Student: The target is a NifU N-terminal domain protein of the NIF iron-sulfur cluster assembly system, from Candidatus Woykebacteria: MNMYKELILEHYQNPQNWGDLSGANVTQLGNNPLCGDVICLKLKIKQGKLADFKYIAQGCALSVACASLLSEEIIGLRLNELINYSKEDMSRLTGIELTPSRLKCSLLALETLKEALRKYVTEKV

The starting design is a 65-residue minibinder: PSKRERERRDARRRIAPLRRELRRVYQAYQRAKRRGDSAARVNALRRDVMRLIVEIADIRKKYLN

Structure prediction before any mutation:
Amino acid sequence: MNMYKELILEHYQNPQNWGDLSGANVTQLGNNPLCGDVICLKLKIKQGKLADFKYIAQGCALSVACASLLSEEIIGLRLNELINYSKEDMSRLTGIELTPSRLKCSLLALETLKEALRKYVTEKV
Amino acid sequence: PSKRERERRDARRRIAPLRRELRRVYQAYQRAKRRGDSAARVNALRRDVMRLIVEIADIRKKYLN
């Protein structure tokens, strides 16, 4: 078993930062319509930074593992850094080749996060 | 087939209908948002989506870890 499959399985089975978030000021649902994966994010945004982040998800191992991996990288970042987080950044986190079919699963959390941030910025301006 | 394999198989059988319900409820949520249904209706559907996600996760954690 290569090291990257083990990382994905580990984060699927023991997702980090899973759950509800007391004091969240943003809630966002997202889905992948092709496979039916669903995620719910809860964010605590303070002073232009992501102060805390929690999620729950139902989906394939890659969707859940990528949400878990992303969650470990983004807490404390500024919103403008988060908006610019890319699919290439996600590919680095997973350490695997993101085929077209895997790309949708791997980006569910990131795309849902970006949607939440766009709405948050729009509603505050 | 071991006892553990049987428990894992049974857990997957329990999850399948919950995933179908989750898909159906999520589609209802999307339709409610598109139609401009009340905030109360949209929020109730969102809570149902979240409940189903957690229920499936609890089964996976207990039996499929």

How does it sit?

Tutor: Two helices lie across the target's strands. On the first, binder R19, L22, Y26 and Y29 cover target Q58, V38, N31 and L29. The second runs from target L29 over C40 and I56 to W18. All structures and binding effects here are computed, not observed.

Student: Binder R19 touches target Q58, and binder Y29 touches target L29. Is R19M with Y29I a predicted upgrade?

Tutor: No, a large downgrade, with no reliable pose. Losing arginine's polar tip or tyrosine's broad ring could be responsible.

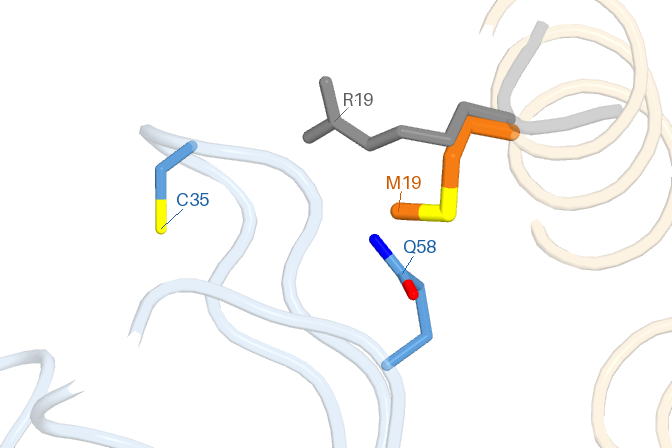
R19M overlaid on the starting pose near target C35 and Q58, with the old side chain gray, the new orange and target residues blue. Here and below, any dashes link polar atoms that lie close in one sampled model; some don't hold up in repeat predictions, and the text doesn't count them.

Student: Binder Y29 and R46 both touch target L29. Does Y29Q with R46K gain or lose affinity?

Tutor: It loses predicted affinity. Both replacements still touch L29, and binder Y26 adds contact with target G30 and a hydrogen bond to N31. Glutamine may cover leucine less well than a ring does.

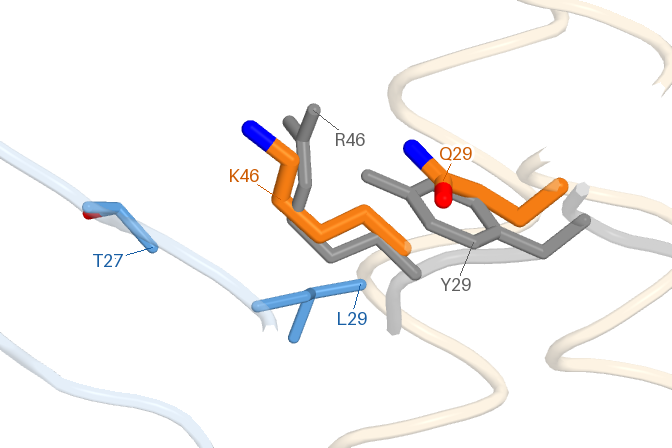
R46K and Y29Q beside target T27 and L29.

Student: Binder L22 meets target V38 and Q58, and binder A57 meets target W18. Good or bad for binding: L22I with A57M?

Tutor: Very bad, by prediction, and the placement becomes uncertain. Isoleucine branches nearer the backbone and methionine is longer, so either might spoil the fit.

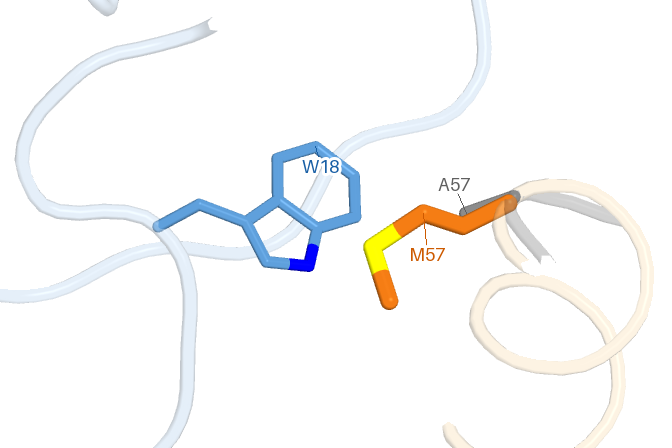
A57M overlaid on the starting pose, beside target W18.

Student: Binder P17 has no steady target contact, while R46 touches target L29. Does P17G with R46K help or harm?

Tutor: It helps predicted binding and becomes the working design. G17 makes no steady contact, K46 keeps L29, and binder Y26 gains target G30. Removing proline may relax the helix, though neither substitution is isolated.

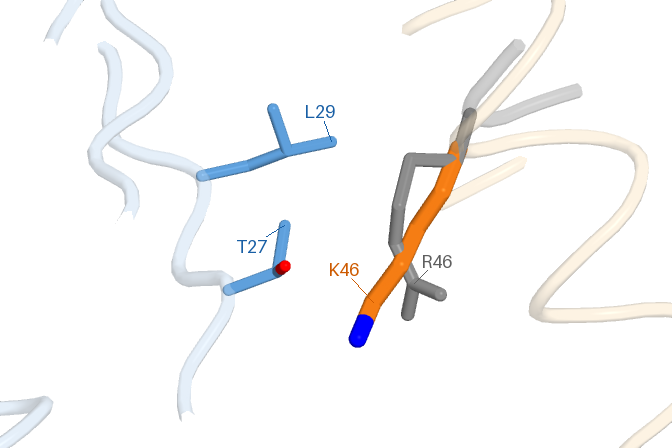
R46K beside target T27 and L29.

Student: Binder Y29 and K46 share target L29. Would Y29F with K46Y tighten or loosen the grip?

Tutor: Loosen it greatly, in the prediction. Both keep L29, and Y46 also reaches target T27 and C40. Those added contacts don't explain the loss.

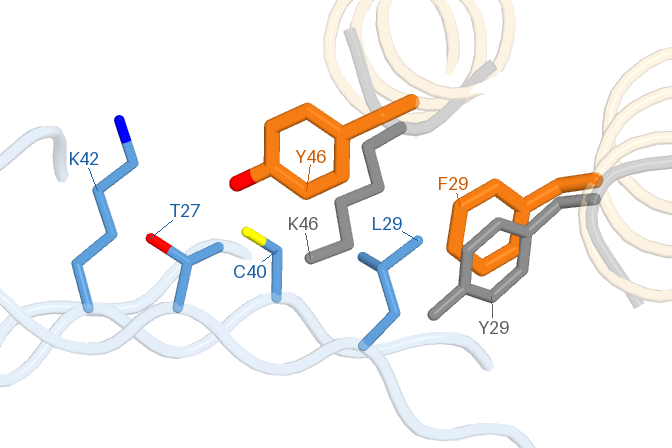
K46Y and Y29F near target T27, L29, C40 and K42.

Student: Binder A57 rests against target W18, and binder R60 grazes target Y12 and Q58. What's the verdict on A57L with R60M?

Tutor: Unfavorable: much weaker predicted binding, without a dependable pose. Both substitutions add hydrophobic character where polar groups may be more welcome.

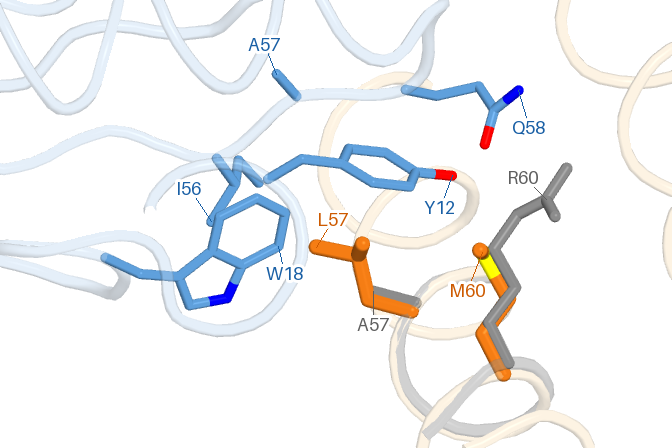
R60M and A57L overlaid on the working design's pose, near target Y12, W18 and Q58.

Student: Binder I56 touches target Q58, and binder A57 touches target W18. Is I56W with A57S an upgrade?

Tutor: No, a steep predicted downgrade. Both contacts persist, binder R60 hydrogen-bonds to target Y12's backbone, and binder N65 reaches target Q13. The contacts leave the drop unexplained.

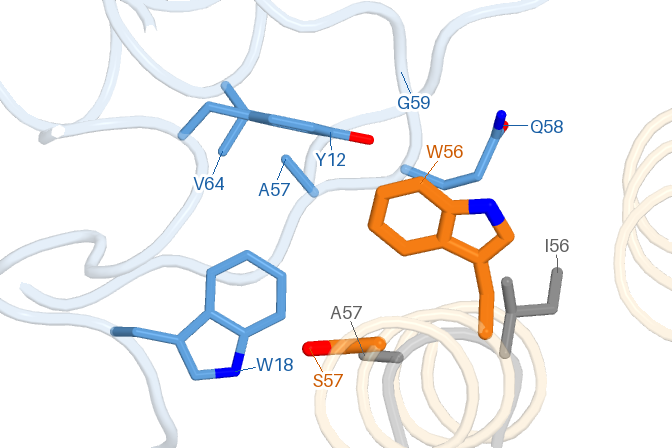
I56W and A57S near target Y12, W18 and Q58.

Student: Binder Q30 just brushes target N31, and binder A57 still meets target W18. Does Q30W with A57L gain or lose affinity?

Tutor: It loses much predicted affinity and has no trustworthy pose. A57L now appears in two such mutants, making it suspect, although tryptophan could also intrude.

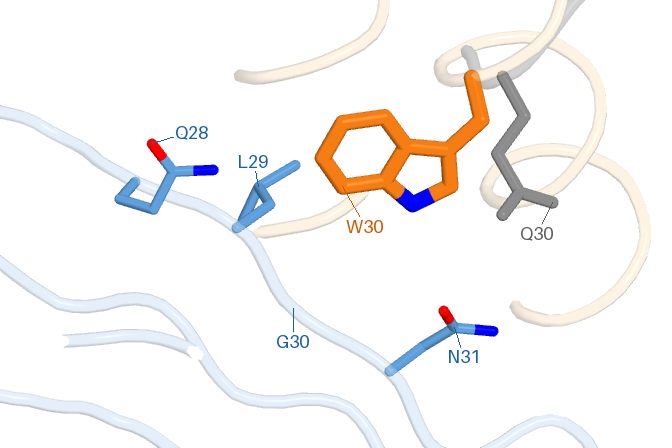
Q30W overlaid on the working design's pose, near target L29, G30 and N31.

Student: Binder K46 touches target L29, and binder I53 sits against target V38, I56, A57 and Q58. Good or bad: K46W with I53L?

Tutor: Very bad, as modelled, with the placement in doubt. Position 53 is central, so changing its branching could matter, as could the bulk at 46.

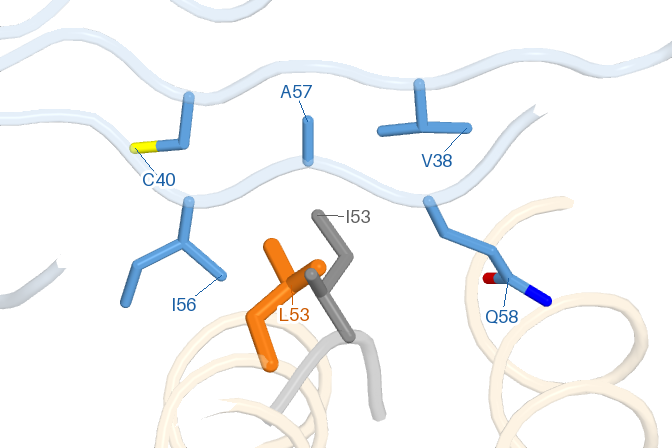
I53L among target V38, I56, A57 and Q58.

Student: Binder Y29 covers target L29, and binder V54 touches target I56. Does Y29L with V54W help or harm?

Tutor: It harms predicted binding badly. W54 adds target W18 and G19, but the new leucine scarcely reaches target L29, and binder Y26 loses target L29 and G30. Perhaps the first helix sits less snugly.

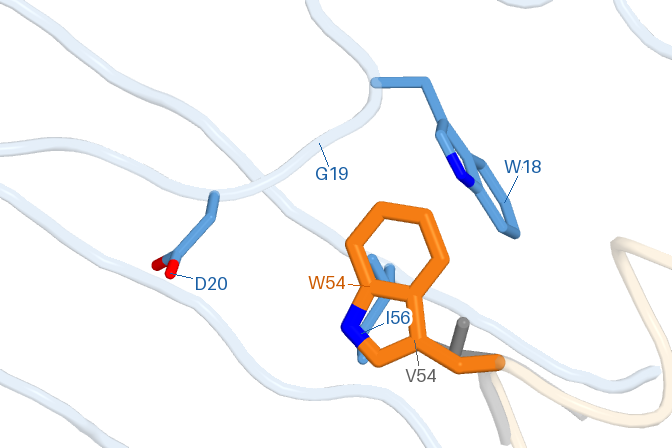
V54W near target W18, G19 and I56.

Student: Binder L22 meets target V38 and Q58, while binder R60 skims target Y12 and Q58. Would L22F with R60M tighten or loosen the grip?

Tutor: Loosen it sharply, the prediction says, leaving no settled pose. Phenylalanine may crowd V38, or arginine's polar end may be missed.

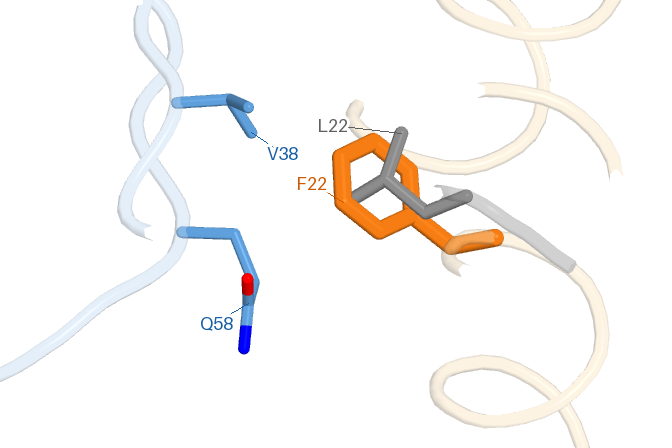
L22F beside target V38 and Q58.

Student: Binder R19 touches target Q58. Binder Y26 spans target L29, G30, N31 and V38, hydrogen-bonding to N31's backbone. What's the verdict on R19Y with Y26T?

Tutor: Unfavorable: far weaker predicted binding and an uncertain placement. Threonine is probably too short to replace that ring, though R19Y may contribute.

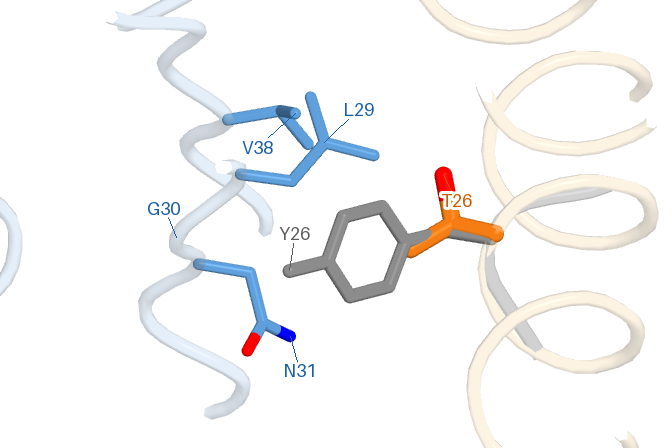
Y26T overlaid on the working design's pose, near target L29, G30, N31 and V38.

Student: Binder K33 lies near the like charge of target K119, and binder M50 touches target C40 and I56. Is K33D with M50L an upgrade?

Tutor: No, a predicted downgrade. The like-charge pairing disappears, but D33 finds no steady partner. L50 keeps both contacts, though it may fit less well than flexible methionine.

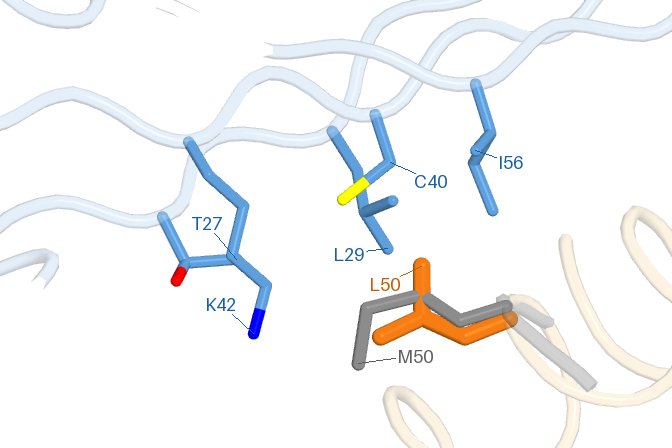
M50L near target C40, K42 and I56.

Student: Binder I53 meets target V38, I56, A57 and Q58, and binder A57 meets target W18. Does I53V with A57Q gain or lose affinity?

Tutor: It gains predicted affinity and becomes the working design. Those contacts all remain, binder R19 hydrogen-bonds to target C35's backbone, and binder R60 settles against target Y12. Valine keeps isoleucine's branching with one carbon fewer, perhaps letting the helices seat closer.

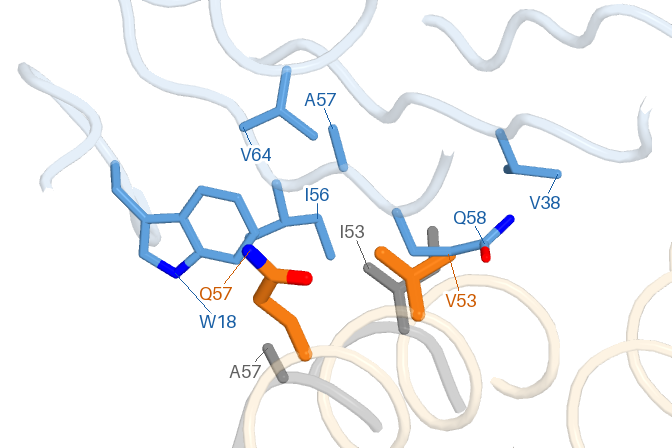
I53V and A57Q near target W18, V38, I56 and Q58.

Student: Binder R23 grazes target P33 and G36, and binder R60 now rests on target Y12. Good or bad: R23M with R60A?

Tutor: Very bad for predicted binding. M23 touches target G36 and binder M50 adds target K42, but A60 has no steady contact. Binder R19 loses its bond to target C35, and binder V53 loses target V38, suggesting a shifted pose.

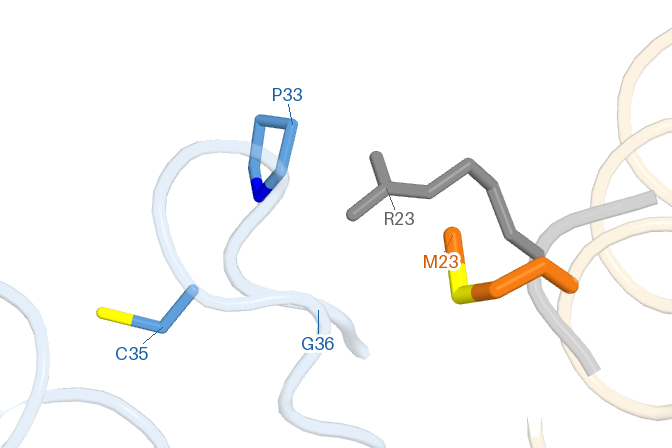
R23M near target P33, C35 and G36.

Student: Binder K46 touches target L29, and binder Q57 touches target W18. Does K46M with Q57A help or harm?

Tutor: It helps predicted binding and is carried forward. M46 covers target T27 and L29, while alanine keeps W18. An uncharged, flexible chain plausibly suits this patch, and the result hints that glutamine at 57 is dispensable.

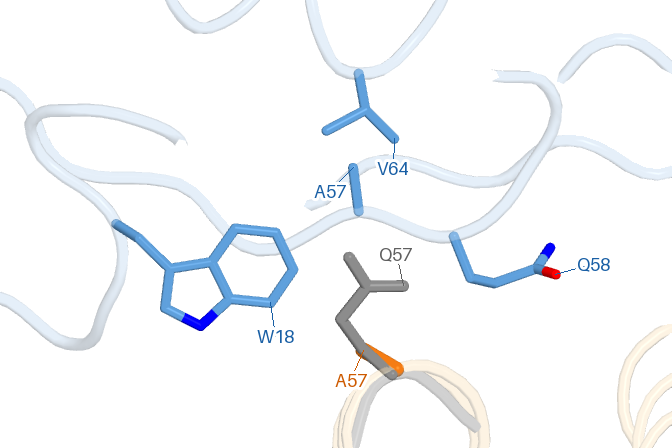
Q57A near target W18, A57 and Q58.

Student: Which design is best overall?

Tutor: This one, carrying P17G, R46M and I53V. It is predicted to bind far better than the start, with a confidently modelled interface: PSKRERERRDARRRIAGLRRELRRVYQAYQRAKRRGDSAARVNALMRDVMRLVVEIADIRKKYLN

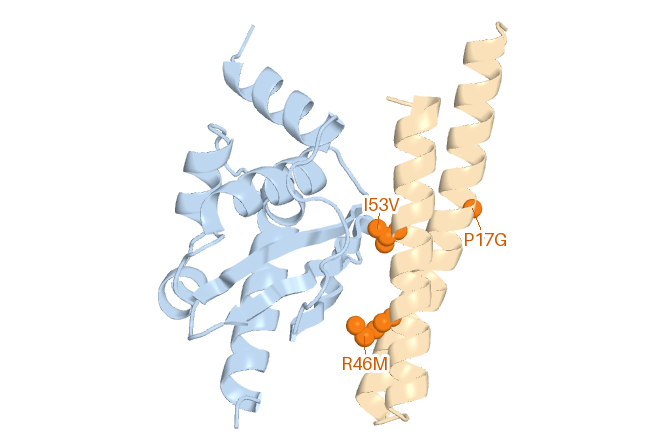
The final complex, with the target pale blue, the binder pale orange and side chains differing from the start as orange spheres.

Student: What does this target want from a binder?

Tutor: The predictions favor compact hydrophobic packing bordered by polar contacts. On the binder's first helix, they favor R19 for hydrogen bonds to target C35's backbone and Q58, leucine at 22 against target V38, and tyrosines at 26 and 29 over target L29, with Y26 now hydrogen-bonding to target G30's backbone.

On the second, they favor methionines at 46 and 50 over target T27, L29, C40 and I56, and a small branched valine at 53 in the center. Binder V54 and I56 flank it, and alanine at 57 suffices against target W18.

They disfavor new aromatics at binder 22, 46, 54 and 56, leucine or methionine at 57, and replacing Y29 or R60. Because substitutions come in pairs, each warning is tentative, and extra contacts alone don't ensure better predicted binding.